Researcher: What is the target, and where does the binder sit?

Modeller: It is a bacterial transposase IS200-like domain-containing protein. The site spans a helical surface, neighbouring strands and nearby loops. All structures and outcomes here are computed predictions, with nothing measured experimentally.

Researcher: The target sequence is: MKFFMPRIGRAVAAGFPHHVIQRGNNREQVFFKEKDRKQYLSLLKKYSVKWKSSIIAYCLMNNHVHLLTKPESDESLFKMMQGLTLCYTQHINRTYQRTGRLWESRYHSCIVDHEKYLWAVARYIEQNPVRAGLVKNRNIGVRSTHHTKL

The starting design, a 64-residue helical minibinder, is: ELSKEEMYGVMASWDELKDKKAEDKELTAKGDALLHQMMEAWIDGDVEKFVESKDQLAELIKNN

The two are predicted to dock like this:
């Protein structure tokens, strides 16, 4: 087949939306119970605020994640993912008595530099059936003025 | 670079058609399944499956 497939890399352009993917080691699960998804989302909120990479959309599949995020600086995405990934891996390893890698590699990212692509990617992420019952409802109701630390 | 534009372009075209023909649930289910297959192949690095899924989705869009 004489065809090319988009390169999965770690391109960064501050101020532009990025489509971020991170896959579990050997395609294995990275979320085992609902509390794990809640922990990931809590860490995502913490580190996205800390490193100023605003979250536009997310979906938490069984064995990988998709994020659509807009870093404010060249270091924002890397720093956010570094903290998020480390803390989440520690949570999983501690909770399930594991050692070693949870994720196949560091994250991959593509710059989304066109508005119509942004909406298409965001819609794809939002409509993913694996997370639909949790993420869609939580996104609508998560604008909490009372409980920001959960 | 060029294949990234093609991938996101097909996604955008599907997004437009899905909105235009939202009442056609069979079309929506078929297109969403092809989109999912394409994205999974991309994540997995499966070039052959990616191309096949992308072409099938593009053809679905063209015919509707």
């Amino acid at each position: 087949m004489k065809f090319f497939m988009p390169r999965i890399g770690r391109a960064v352009a501050a101020g532009f939306p990025h489509h971020v993917i991170q896959r579990g080691n050997n395609r294995e699960q990275v979320f085992f119970k609902e509390k794990d998804r809640k922990q990931y989302l809590s860490l995502l909120k913490k580190y996205s605020v800390k490193w100023k990479s605003s979250i536009i959309a997310y979906c938490l599949m069984n064995n990988h994640v998709h994020l659509l995020t807009k870093p404010e600086s060249d270091e924002s995405l890397f720093k956010m993912m570094q903290g998020l990934t480390l803390c989440y891996t520690q949570h999983i390893n501690r909770t399930y008595q594991r050692t070693g890698r949870l994720w196949e590699s560091r994250y991959h990212s593509c710059i989304v530099d066109h508005e119509k692509y942004l909406w298409a990617v965001a819609r794809y992420i939002e409509q993913n059936p694996v997370r639909a019952g949790l993420v869609k409802n939580r996104n609508i109701g998560v604008r909490s003025t009372h409980h920001t630390k959960l | 670079e060029l294949s990234k534009e093609e991938m996101y372009g097909v996604m955008a075209s599907w997004d437009e058609l899905k909105d235009k023909k939202a009442e056609d649930k069979e079309l929506t289910a078929k297109g969403d399944a092809l989109l999912h297959q394409m994205m999974e192949a991309w994540i997995d690095g499966d070039v052959e499956k990616f191309v096949e899924s992308k072409d099938q989705l593009a053809e679905l869009i063209k015919n509707n």

Mutations are always in the binder. What happens with A12V/D15W, in its first helix?

Modeller: Ala12 rests against target Lys116, while Asp15 touches Ala120 and forms a salt bridge with Arg123. The mutant is predicted to improve binding and becomes the parent. Val12 also reaches Tyr117. Trp15 spreads across target Trp119, Ala120, Arg123, Tyr124 and Gln127, hydrogen bonding to the Ala120 backbone. The added burial probably outweighs the lost salt bridge, though neither mutation is isolated.

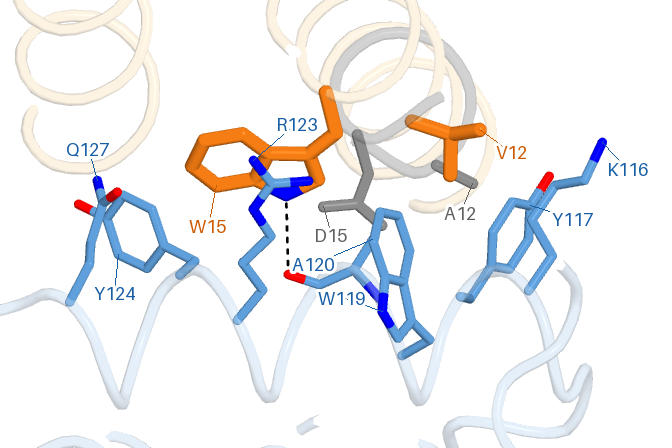
A12V/D15W near target Lys116, Tyr117, Ala120 and Arg123, with old side chains gray, new ones orange and target residues blue. In every panel, a dashed line is a polar contact in that particular model; the text goes by what most predictions agree on, which may be fewer bonds.

Researcher: And H36D/W42F, in the second helix?

Modeller: His36 hydrogen bonds to target Tyr124. Trp42 lies against Met5 and Pro6 and bonds to the Phe4 backbone. This pair is expected to help and is carried forward. The binder shifts: Asp36 keeps the Tyr124 bond, Phe42 meets Cys110, binder Glu40 pairs with Arg27, and binder Ile43 gains a backbone hydrogen bond to His108. The new seating may suit the strands better.

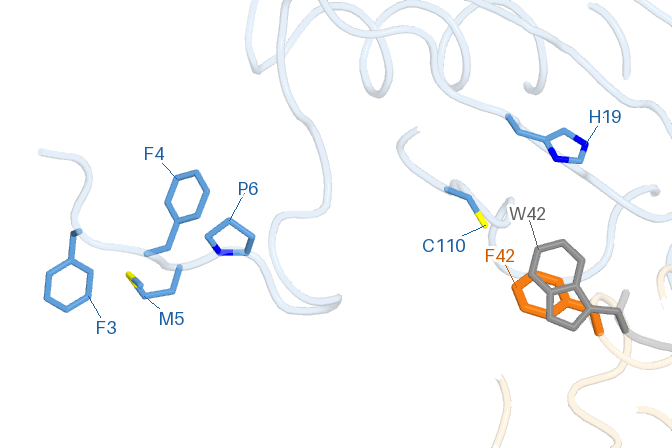
W42F near target Met5, Pro6 and Cys110.

Researcher: What about K4M/I43E?

Modeller: Lys4 touches target Cys110 and bonds to the Ile111 backbone. Ile43 contacts Ile21 and Arg23, besides its His108 bond. The mutant is a far poorer predicted binder. No reliable bound arrangement emerges, so any explanation is tentative, but burying a charge beside Ile21 could be costly.

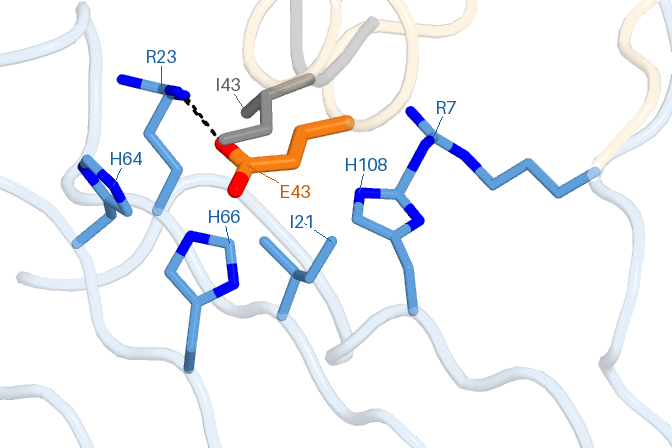
I43E near target Ile21, Arg23 and His108.

Researcher: How does Y8F/M39F fare?

Modeller: Tyr8 hydrogen bonds to target His19 and nestles against Cys110, Tyr117 and Val121. Met39 contacts His19, His66 and Tyr124. The pair is predicted to be strongly deleterious. Phe8 keeps the packing but has no hydroxyl for His19. Phe39 adds Ile21, yet binder Ile43 loses its His108 bond. The missing hydroxyl or the rigid ring at 39 could be responsible.

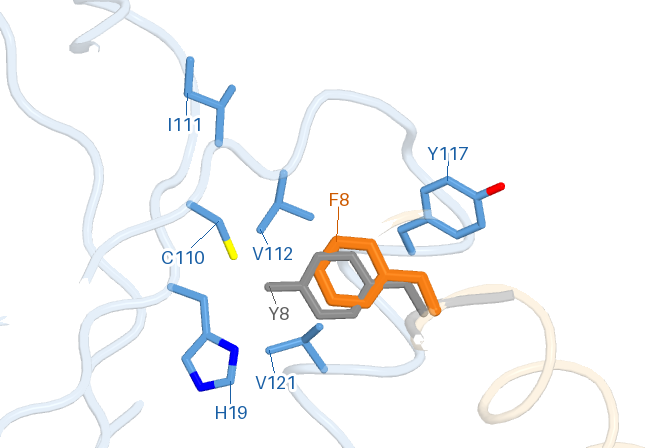
Y8F near target His19, Cys110, Tyr117 and Val121.

Researcher: What does E5A/Y8A do?

Modeller: Glu5 only grazes target Tyr117, whereas Tyr8 sits between His19 and the helical surface. These mutations are expected to hurt badly. Ala5 has no lasting contact, Ala8 touches only Lys116 and Tyr117, and the binder shifts, losing the bond from its Trp15 to Ala120. Removing the ring probably takes away an anchor.

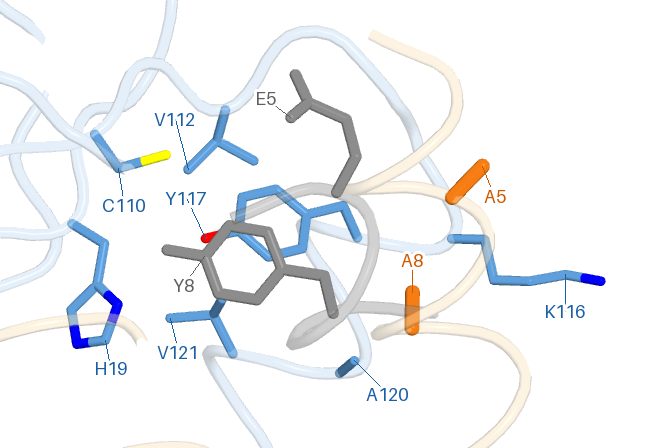
E5A/Y8A near target His19, Lys116 and Tyr117.

Researcher: And M39S alone?

Modeller: Met39 bridges target His19 and His66 on the strands and Tyr124 on the helix. Serine is predicted to impair binding severely. It touches and hydrogen bonds to Tyr124 but reaches neither histidine, and the binder's bonds to Arg27 and His108 from positions 40 and 43 disappear. A short polar group apparently cannot fill this space.

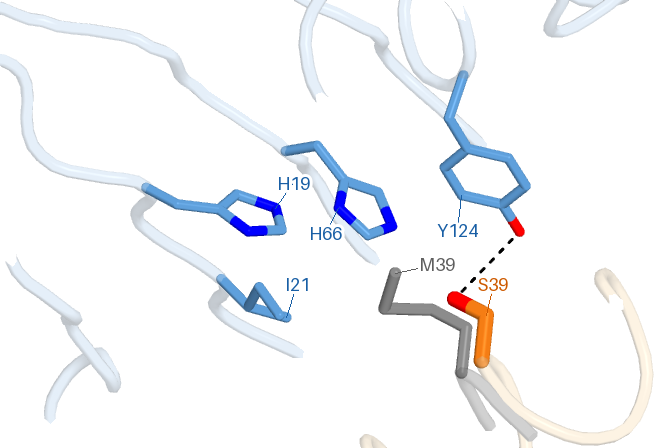
M39S near target His19, His66 and Tyr124.

Researcher: What about G9I/M11L?

Modeller: Gly9 just brushes target Tyr117, and Met11 lies across Ala120, Val121 and Tyr124. Predicted binding is much poorer. Ile9 gains packing against Tyr117, but Leu11 misses Tyr124, and binder Asp36 loses its bond to that tyrosine. Leucine may lack the reach, or the bulk at 9 may displace the helix.

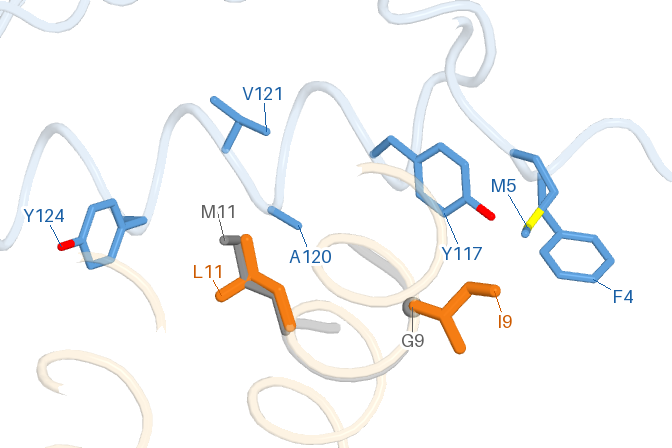
G9I/M11L near target Tyr117, Ala120, Val121 and Tyr124.

Researcher: How about K4R/M11I?

Modeller: Lys4 holds target Cys110 and the Ile111 backbone, while Met11 reaches from Ala120 to Tyr124. The mutant is expected to hurt considerably. Arg4 trades its contacts for a salt bridge with Asp113, Ile11 retains only Ala120, and binder Tyr8 loses its His19 bond. Branching at 11 may again fit poorly, though arginine could share the blame.

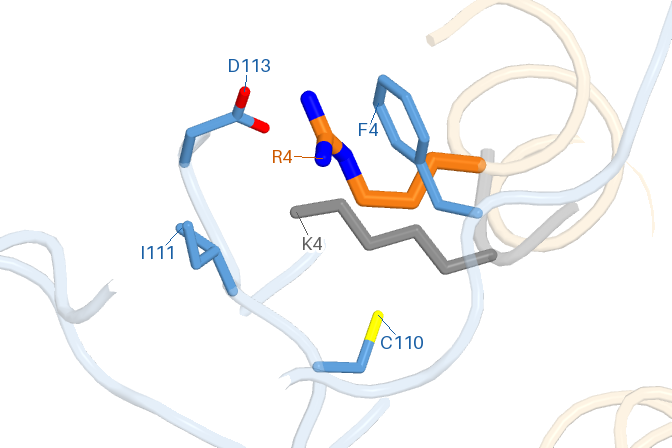
K4R near target Cys110, Ile111 and Asp113.

Researcher: What happens with Y8F/W15Y?

Modeller: Tyr8 hydrogen bonds to target His19. Trp15 bonds to the Ala120 backbone and covers Ala120, Arg123 and Tyr124. The combination is predicted to be highly deleterious. Both new rings preserve the packing, but both hydrogen bonds vanish, as does binder Ile43's bond to His108. Aromatic bulk alone seems insufficient.

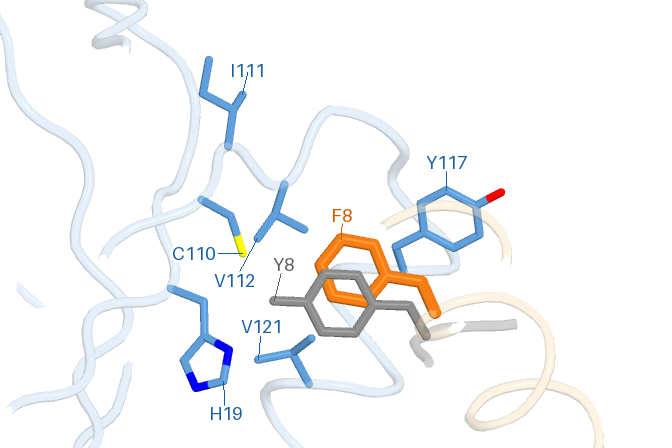
Y8F beside target His19, Tyr117 and Val121.

Researcher: And Y8W/F42I?

Modeller: Tyr8 and Phe42 both touch target Cys110, with Tyr8 also engaging His19, Tyr117 and Val121. This is a much poorer predicted binder. Its position on the target is too uncertain to read contacts from. Tryptophan may be too large, or isoleucine a poor substitute for a flat ring.

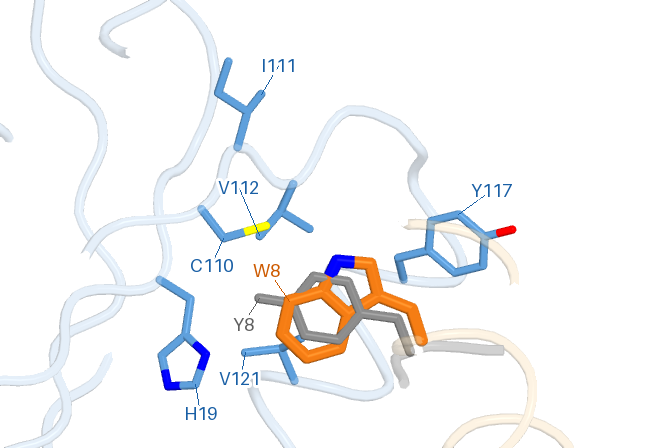
Y8W near target His19, Cys110 and Tyr117.

Researcher: What does E40A/I43E do?

Modeller: Glu40 forms a salt bridge with target Arg27, and Ile43 engages Ile21, Arg23 and His108. The pair is predicted to impair binding greatly. Ala40 makes no steady contact. Glu43 still touches Ile21 and hydrogen bonds to His64 and His66, but binder Met39 loses His19 and His66. The new bonds probably cannot repay the lost packing and charge pairing.

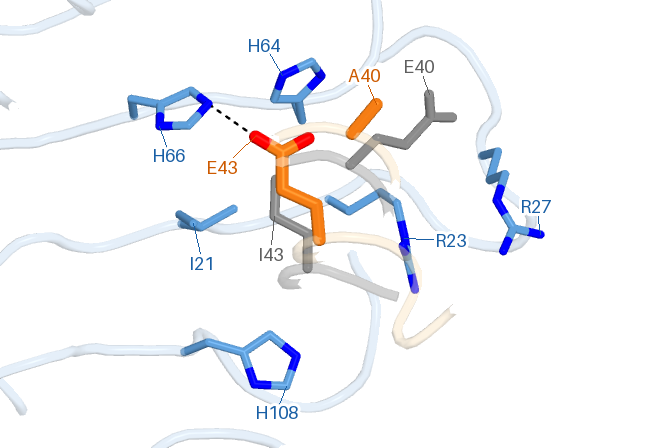
E40A/I43E near target Ile21, Arg27, His64 and His66.

Researcher: What about E5D?

Modeller: Glu5 makes only a glancing contact with target Tyr117. Aspartate is predicted to be beneficial, and this mutant becomes the parent. Asp5 sits near target Asp113, a like charge that would ordinarily repel it, so the contacts do not explain the gain.

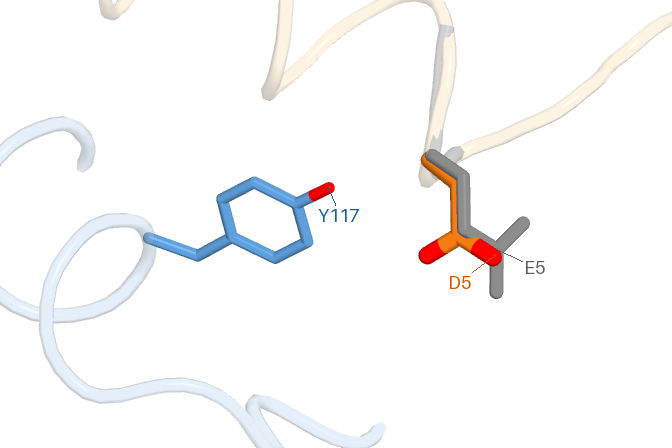
E5D near target Tyr117.

Researcher: How does L35A/D36H fare?

Modeller: Leu35 leans on target Tyr124. In this parent, Asp36 both hydrogen bonds to Tyr124 and forms a salt bridge with Arg131. The mutant is expected to hurt substantially. Ala35 falls out of contact, and His36 keeps only the hydrogen bond. Either the lost packing or the lost charge pair could account for it.

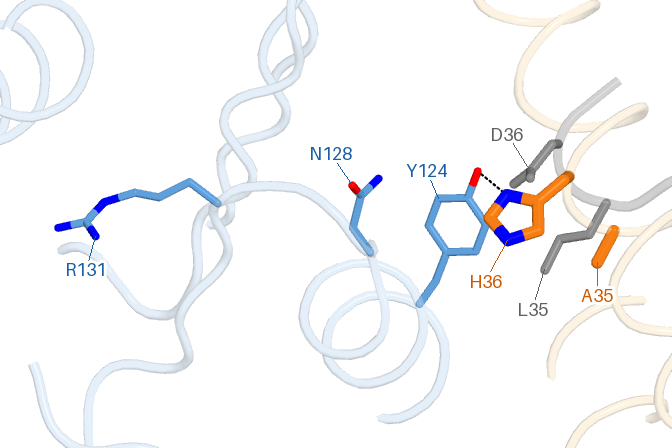
L35A/D36H near target Tyr124 and Arg131.

Researcher: And M39F/F42Y?

Modeller: Met39 spans target His19, His66 and Tyr124, while Phe42 rests on Cys110. Together they are predicted to be very deleterious. Tyr42 keeps Cys110, and Phe39 gains Ile21 but loses Tyr124. Binder Lys4 slips off Cys110, and Asp36 loses Arg131. The larger side chains may push the surfaces out of register.

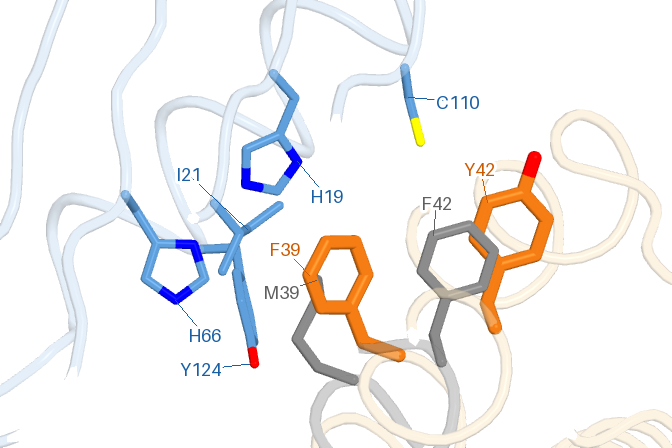
M39F/F42Y near target Ile21, Cys110 and Tyr124.

Researcher: What happens with F42A?

Modeller: Phe42's only listed partner is target Cys110. Alanine makes a far poorer predicted binder. It loses Cys110 and merely skims target Pro6. The ring probably fills important space, and may also support the binder's own helix packing.

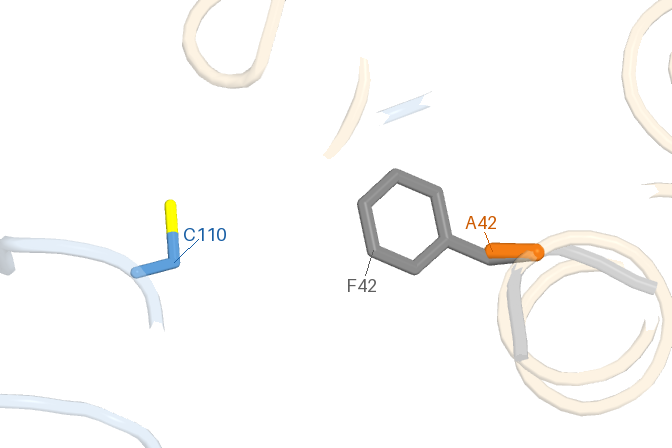
F42A beside target Cys110.

Researcher: How about D44Q?

Modeller: Asp44 forms salt bridges with target Arg23 and Arg27. Glutamine is expected to hurt. It makes only a hydrogen bond to Arg27, and binder Tyr8 loses its packing against His19. A neutral amide likely complements this positive patch less well than a carboxylate.

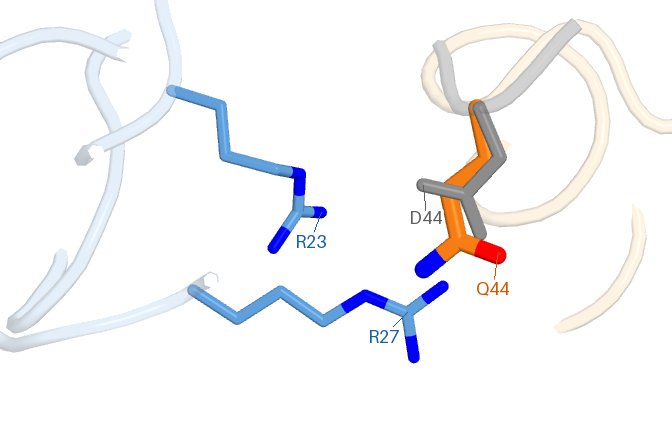
D44Q near target Arg23 and Arg27.

Researcher: And D36H by itself?

Modeller: Asp36 links target Tyr124 and Arg131. Restoring the starting histidine is predicted to impair binding sharply. His36 hydrogen bonds to Tyr124 and lies against it, but the Arg131 salt bridge is gone. This isolates position 36 and suggests that its negative charge matters more than extra ring contact.

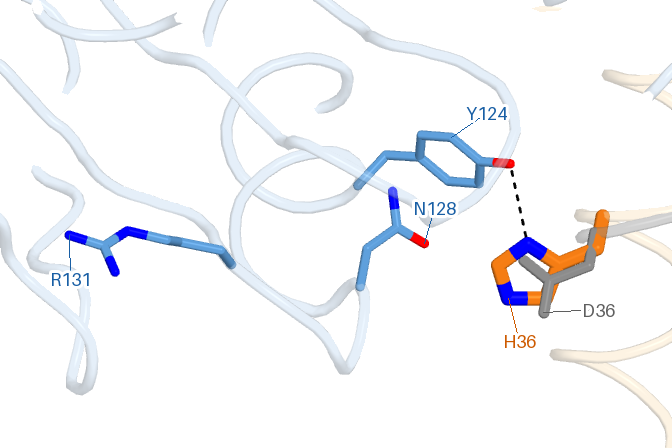
D36H near target Tyr124 and Arg131.

Researcher: Which design comes out best?

Modeller: The one carrying E5D/A12V/D15W/H36D/W42F. It is a far better predicted binder than the start, with a confidently modelled interface.

Its sequence is: ELSKDEMYGVMVSWWELKDKKAEDKELTAKGDALLDQMMEAFIDGDVEKFVESKDQLAELIKNN

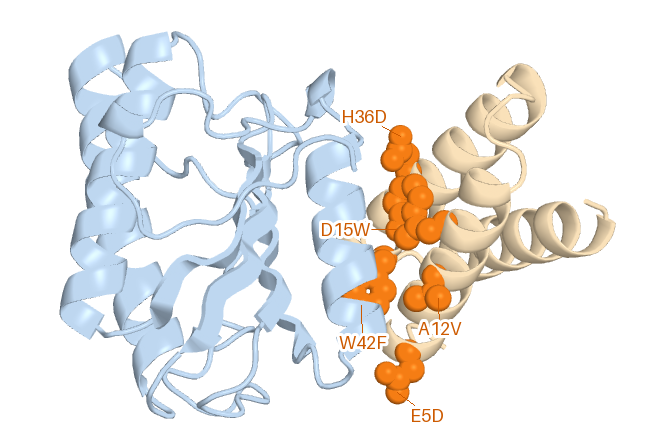
The final complex, with the target pale blue, the binder pale orange and side chains differing from the start as orange spheres.

Researcher: So what does this target want from a binder?

Modeller: The predictions favor a closely fitted nonpolar centre with specific hydrogen bonds. On the binder's first helix, that means Tyr8 bonding to target His19, flexible Met11 across Ala120 and Tyr124, Val12 against Lys116 and Tyr117, and Trp15 bonding to the Ala120 backbone. Lys4 holds the Ile111 backbone, and Asp5 is preferred to glutamate for unclear reasons.

On the second helix, they favor Leu35 on target Tyr124, Met39 reaching from that tyrosine to His19 and His66, Phe42 on Cys110 and Ile43 on Ile21. Acidic side chains line the edge: binder Asp19 faces target Arg123, Asp36 faces Arg131, Glu40 faces Arg27, and Asp44 faces Arg23 and Arg27.

The clearest things to avoid are serine at 39, alanine at 42 and losing the charge at 36 or 44. Replacing Tyr8, branching at 11, phenylalanine at 39 and glutamate at 43 also look unfavorable, though that evidence comes only from paired mutations.